# Shaping a minibinder against a MutS_I domain-containing protein

A phenylalanine juts from a strand of our target, a MutS_I domain-containing protein from Desulfonema magnum. The site around it includes neighboring strands, charged helical residues and a proline-rich N-terminal loop.

Target sequence: MLLTVPPFPVKLVTRYNELKQEAPDCVLLMQVGAFMQVMNDDARAVSEITGLKLQMFGDADDPVVLGGFPKSGMDKYVGRLVRAGRSVAIAPPG

Starting 83-residue minibinder: QSARETVAEIFFLLFAAFGDKALKKLRRYERKAYSAIEKNERKGDKKRERREVLSIFRELFRKLGLDDEDDQKATFDEFLSLQ

Predicted structure:
């Protein structure tokens, strides 16, 4: 399931997908440095609940749906997700 | 991971957070970063390359309103740990 266009950041997408397999029923927020990343179906869910703007990345036939926000916004986004009945998994750096 | 891949990954994070409104600024700083990498690769000076790229991203983070020095350092250190 790797979508690559050099210098496409495939390592981040691969890491997200691997972590998602460990928490399939949660909205996964993956921390990278000072940012929280959310992808694909989880990104769509977060956008629908919170209004987070999404970006499309990768191949038109199999795009990565991407959302991100600075970690300083964590309480706002997690609070809204939990109030909407979603379980949230947070993957720390590294 | 090469310095160019590190630059691409940081731009991925910034694009995710800021979207099309920041794209012109992001592209300008991307060019600065790749130029610094090319210059310092010819010299074989990895320490200067790293220092210059970090300086470029610190300036970009400030312009985007991400002024927290610890957050800037954490972001850059995250990608250096991948190399």
């Amino acid at each position: 399931m790797l979508l690559t266009v050099p210098p496409f950041p495939v390592k981040l997408v691969t890491r997200y997908n691997e972590l998602k397999q460990e928490a399939p029923d949660c909205v996964l927020l993956m921390q990278v440095g000072a940012f929280m990343q959310v992808m694909n179906d989880d990104a769509r869910a977060v956008s629908e609940i919170t209004g987070l703007k999404l970006q499309m990345f990768g191949d038109a036939d199999d795009p990565v749906v991407l959302g991100g926000f600075p970690k300083s916004g964590m309480d706002k986004y997690v609070g809204r997700l939990v109030r909407a009945g979603r379980s949230v998994a947070i993957a720390p750096p590294g | 991971q090469s310095a160019r891949e590190t630059v691409a990954e940081i731009f991925f994070l910034l694009f995710a957070a800021f979207g099309d409104k920041a794209l012109k600024k992001l592209r300008r700083y991307e060019r600065k970063a790749y130029s610094a990498i090319e210059k310092n690769e010819r010299k074989g000076d990895k320490k200067r390359e790293r220092r210059e790229v970090l300086s470029i991203f610190r300036e970009l983070f400030r312009k985007l309103g991400l002024d927290d020095e610890d957050d800037q350092k954490a972001t850059f250190d995250e990608f250096l740990s991948l190399q």

That phenylalanine is target Phe35, and the binder initially meets the site mainly through helices 1 and 4. All structures and binding effects here are computed rather than measured. Each design is built from and compared with the best so far, called the reference.

## Design 1

In this model, isoleucine in place of Ala8 and Ala17, histidine in place of Leu13 and valine in place of Ala74 appear to leave the binder worse at binding. Leu13 normally nestles against target Val32, Phe35 and Gln37, where polar histidine may fit poorly. No reliable structure emerges, however, and no substitution can be singled out.

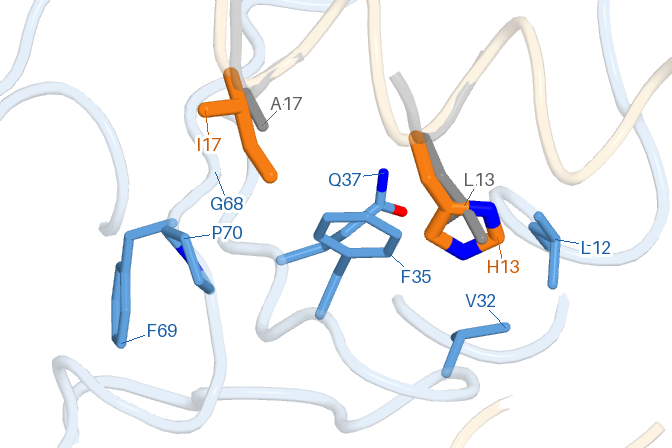
Histidine in place of Leu13 and isoleucine in place of Ala17 near target Val32 and Phe35, with old side chains gray, new ones orange and target residues blue. Here and below, any dashes link polar atoms that lie close in one sampled model; the text follows the consensus of the predictions, so the two can differ.

## Design 2

The mutant with aspartate in place of Leu13 and asparagine in place of Asp20 is predicted to bind far less avidly than the reference. Its placement is uncertain. Asp20 only grazes target Gln55, so the likelier cost is burying a charge in Leu13's largely nonpolar niche.

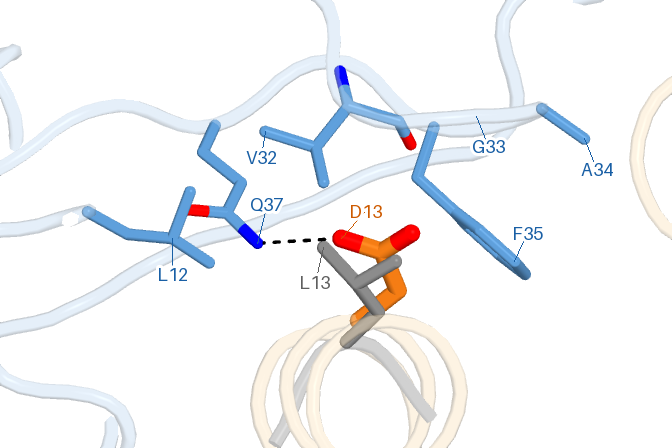
Aspartate in place of Leu13 near target Val32, Phe35 and Gln37.

## Design 3

The variant with tryptophan in place of Ala17 roughly keeps its predicted affinity. From helix 1, alanine touches only target Phe35, whereas tryptophan also reaches Leu52, Gly68, Phe69 and Pro70. Binder Phe61 meanwhile loses target Phe35, perhaps cancelling the gain. Alanine stays.

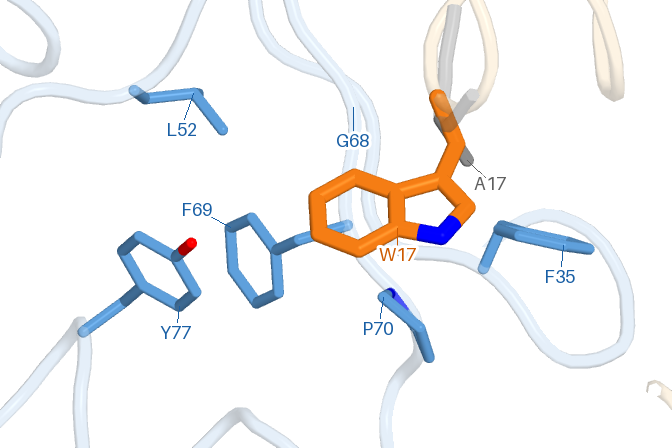
Tryptophan in place of Ala17 near target Phe35, Leu52 and Phe69.

## Design 4

Modeled here are aspartate in place of Gln1, phenylalanine in place of Glu9, isoleucine in place of Phe12 and glutamine in place of binder Leu66, and they appear to impair binding severely. Phe12 had covered target Pro9, Leu12, Phe57 and Leu66, while the binder's own Leu66 met target Phe35 and Pro70. Either nonpolar patch could suffer, but no dependable structure shows which.

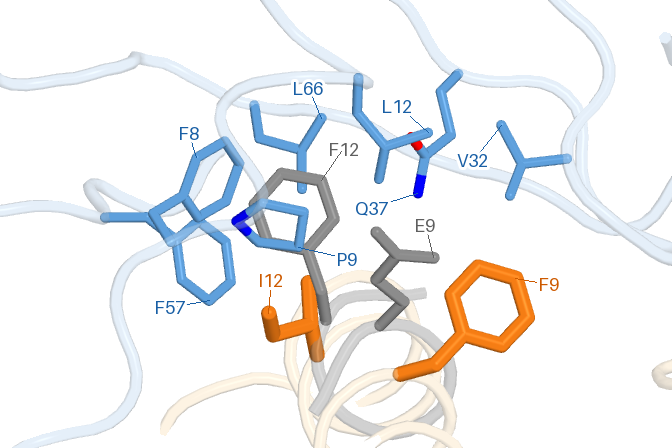
Isoleucine in place of Phe12 and phenylalanine in place of Glu9 near target Pro9, Leu12 and Phe57.

## Design 5

In this model, asparagine in place of Phe15, arginine in place of Gly19, aspartate in place of Tyr34 and methionine in place of Leu66 appear to leave the binder far worse at binding. Phe15's contact with target Gln55 or Leu66's with target Phe35 may be disturbed, and replacing a loop glycine can strain a fold. Without a trustworthy complex, the cause remains open.

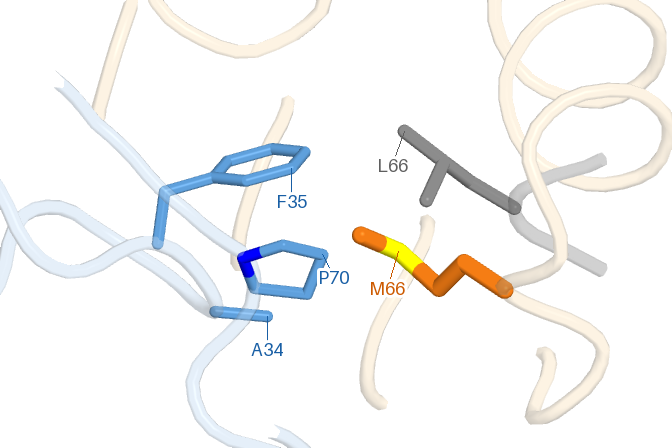
Methionine in place of binder Leu66 near target Ala34, Phe35 and Pro70.

## Design 6

The mutant with phenylalanine in place of Leu14 is expected to bind far more avidly than the reference. Both side chains reach from helix 1 to target Phe35, but two aromatic rings plausibly fit together better. Binder Phe18 also gains target Phe35 and Pro70, and Asp20 gains target Lys53, although Phe15 leaves target Gln55. This becomes the reference.

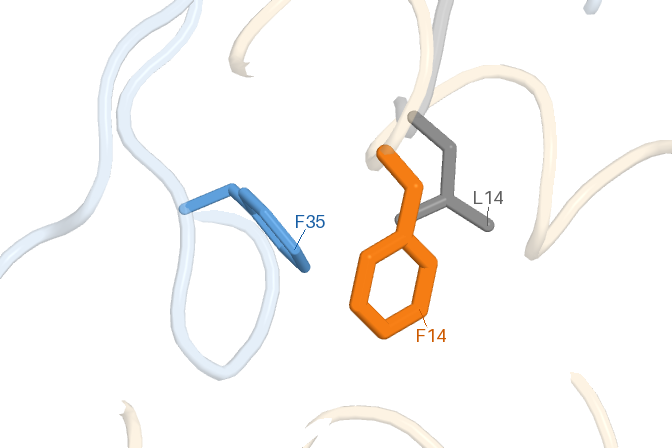
Phenylalanine in place of Leu14 beside target Phe35.

## Design 7

The variant with isoleucine in place of Ala16, alanine in place of Ser35, aspartate in place of Glu78 and valine in place of Phe79 gains predicted affinity. Where Ala16 skimmed the surface, isoleucine presses against target Gln55, Phe57, Leu66 and Gly67, probably filling spare space. Asp78 gives up a salt bridge to target Arg15 but meets Pro93 and hydrogen-bonds to the Gly33 backbone. Val79 loses most of phenylalanine's packing, and position 35 has no lasting contact. All four carry forward, their individual contributions unresolved.

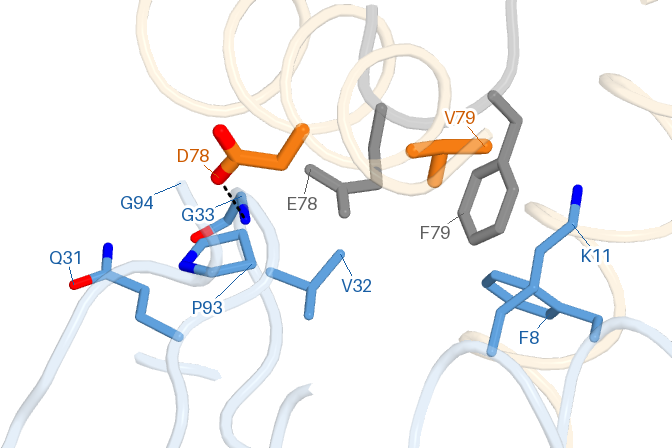
Aspartate in place of Glu78 and valine in place of Phe79 near target Val32, Gly33 and Pro93.

## Design 8

Modeled here are isoleucine in place of Phe11 and asparagine in place of Phe12, and they appear to enhance binding. Asn12 surrenders broad nonpolar contact but keeps target Pro9 and hydrogen-bonds to the Pro7 backbone. An amide may suit this loop's exposed backbone, though Ile11, which brushes target Pro6, could also contribute. Binder Leu13 gains target Leu12 and Gln37. Both substitutions are kept.

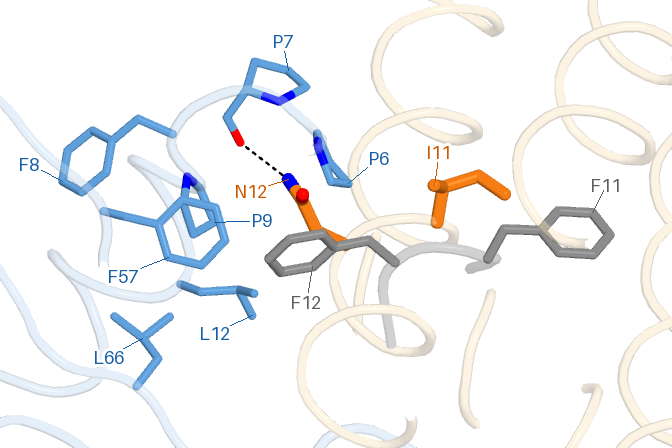
Asparagine in place of Phe12 and isoleucine in place of Phe11 near target Pro6, Pro7 and Pro9.

## Design 9

In this model, valine in place of Glu9, serine in place of Asn12, isoleucine in place of Ala74 and glutamate in place of Asp78 appear to weaken binding. Glu78 recovers the salt bridge to target Arg15, Ser12 bonds to the target's loop backbone, and Val9 and Ile74 add packing. These contacts do not explain the decline, though binder Gln1 does lose its hydrogen bond to target Lys11.

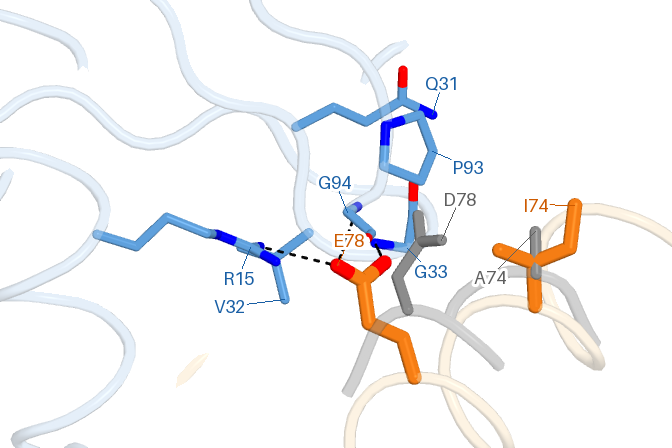
Glutamate in place of Asp78 and isoleucine in place of Ala74 near target Arg15, Gly33 and Pro93.

## Design 10

The mutant with histidine in place of Phe61 and glutamate in place of Gln83 is predicted to bind far less avidly than the reference. Phe61, on helix 3, rests against target Phe35, whereas the more polar histidine only brushes Ala34. Since Gln83 scarcely reached target Lys11, the lost ring contact is the likelier cause.

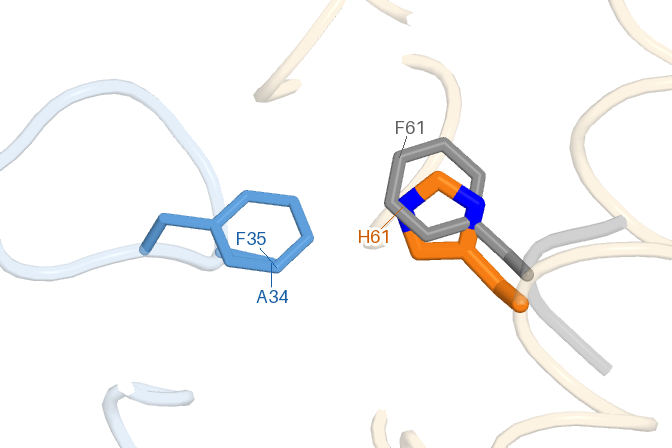
Histidine in place of Phe61 near target Ala34 and Phe35.

## Design 11

The variant with threonine in place of Glu9, methionine in place of Leu13, glutamate in place of Leu80 and glutamine in place of Leu82 loses predicted affinity. Met13 keeps target Val32 and Phe35 but trades Leu12 and Gln37 for Phe8. Gln82 lacks leucine's contact with target Arg15. Poorer packing at either position may contribute.

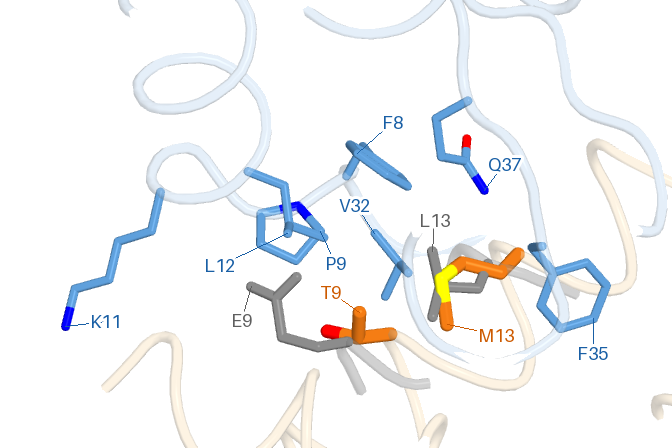
Methionine in place of Leu13 and threonine in place of Glu9 near target Pro9, Val32 and Phe35.

## Design 12

Modeled here are phenylalanine in place of Leu23 and tyrosine in place of binder Leu66, and they appear to impair binding greatly. Position 23, on helix 2, lets go of target Leu3 and Thr4, while Tyr66 keeps target Pro70 but loses Phe35. Bulky rings may fit poorly where the leucines sat.

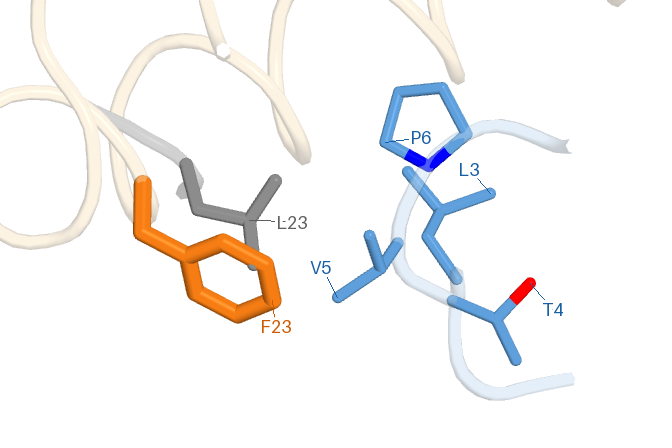
Phenylalanine in place of Leu23 near target Leu3 and Thr4.

## Design 13

In this model, glutamate in place of Arg27 and serine in place of Asp71 appear to leave the binder worse at binding. Arginine hydrogen-bonds to the backbone of target Thr4 and Val5, but glutamate cannot donate such bonds and lies against Leu3 instead. Ser71 forfeits the salt bridge to target Lys71. Either polar loss could matter.

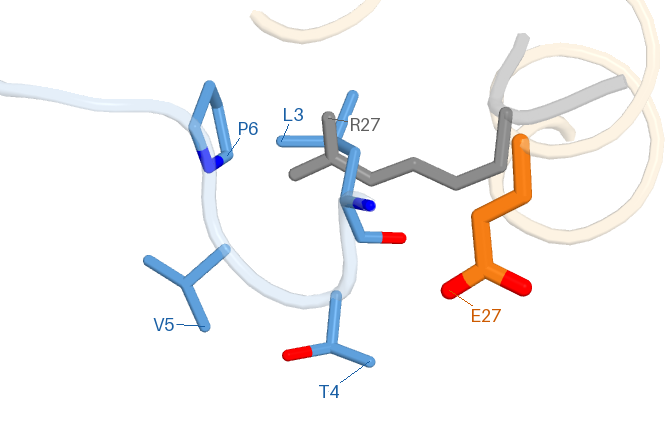
Glutamate in place of Arg27 near target Leu3, Thr4 and Val5.

## Design 14

The mutant with histidine in place of Asp78 is expected to bind far less avidly than the reference. Histidine still touches target Val32 but loses Pro93 and the hydrogen bond to the Gly33 backbone. This lone substitution on helix 4 suggests that a compact carboxylate fits these loops better than a ring.

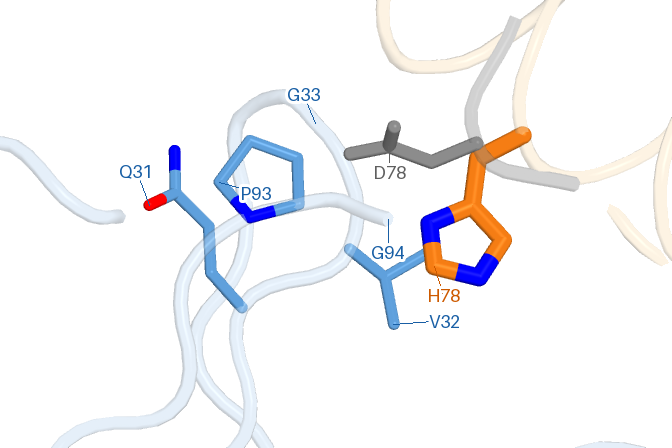
Histidine in place of Asp78 near target Val32, Gly33 and Pro93.

## Design 15

The variant with threonine in place of Glu9, alanine in place of Leu23, arginine in place of Lys32 and valine in place of Ile56 roughly keeps its predicted affinity. Ala23 releases target Leu3 and Thr4, while Thr9 meets target Leu12 and binder Glu5 pairs with target Lys11. Positions 32 and 56 stay off the interface. Leu23's packing therefore seems dispensable or compensated, and the reference stands.

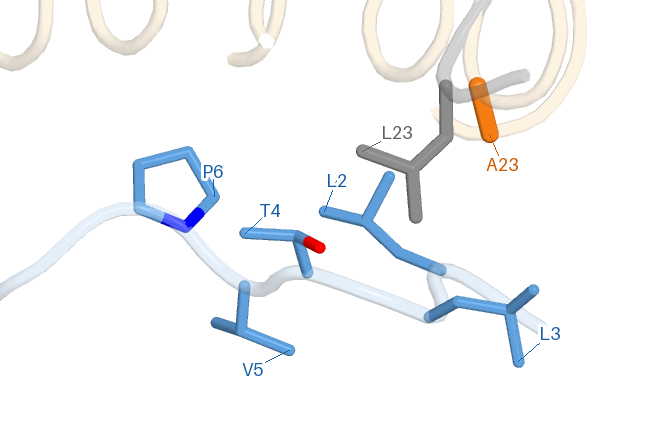
Alanine in place of Leu23 near target Leu3 and Thr4.

## Design 16

Modeled here are asparagine in place of Gln1, tryptophan in place of Phe14, aspartate in place of Thr75 and glutamine in place of Leu82, and they appear to impair binding sharply. Trp14 retains target Phe35, but binder Leu13, Phe61 and position 75 lose it. Hydrogen bonds to target Lys11 and Ala34 disappear, and Gln82 shifts toward target Pro93. The binder seems to have moved, with no single cause identifiable.

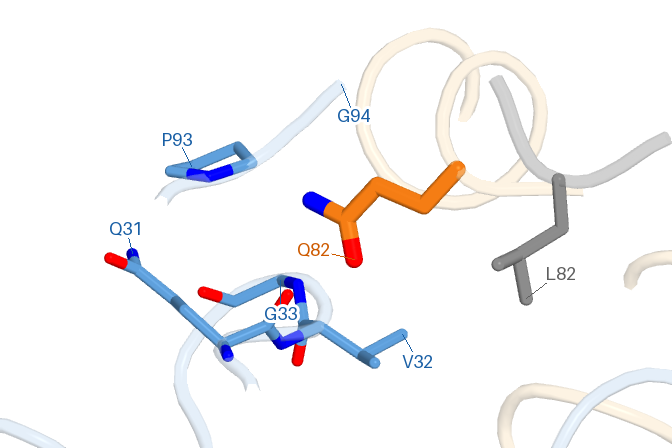
Glutamine in place of Leu82 near target Val32 and Pro93, with the old binder superimposed on the new pose.

## Design 17

In this model, glutamate in place of Asp20 appears to leave binding essentially unchanged. Neither side chain holds onto the target from this spot on helix 2, and their charge is the same. Aspartate stays.

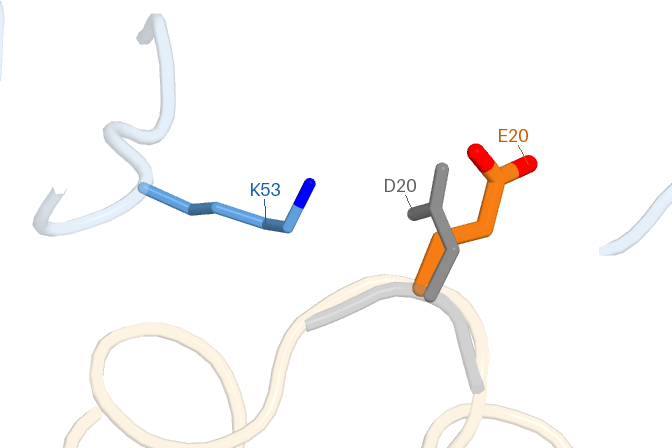
Glutamate in place of Asp20, shown with target Lys53.

## What this target wants

The best overall is design 8, predicted to bind far better than the start. It carries Ile11, Asn12, Phe14, Ile16, Ala35, Asp78 and Val79.

Final sequence: QSARETVAEIINLFFIAFGDKALKKLRRYERKAYAAIEKNERKGDKKRERREVLSIFRELFRKLGLDDEDDQKATFDDVLSLQ

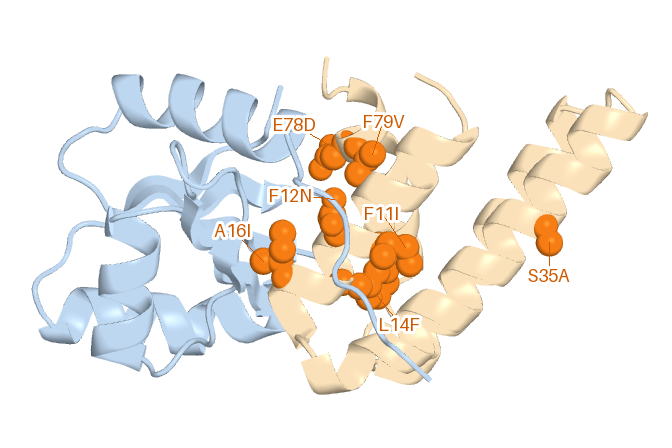
The final complex, with the target pale blue, the binder pale orange and side chains that differ from the start as orange spheres.

The predictions favor a nonpolar collar around target Phe35, formed by binder Leu13, Phe14, Ala17, Phe61 and Leu66. Phenylalanine at 14 is the clearest single gain, while tryptophan at 17 is tolerated without benefit. Alongside, Ile16 covers target Phe57 and Leu66.

Around this core, they favor polar groups that reach the target's backbone: binder Asn12 to Pro7, Arg27 to Thr4 and Val5, Thr75 to Ala34 and Asp78 to Gly33. Binder Asp71 adds a salt bridge to target Lys71.

They disfavor histidine at binder position 78. Less certainly, because the substitutions came in groups, they also argue against polar residues at 13 or 61, replacing the leucines at 66 or 82, and removing the polar anchors at 27, 71 or 75.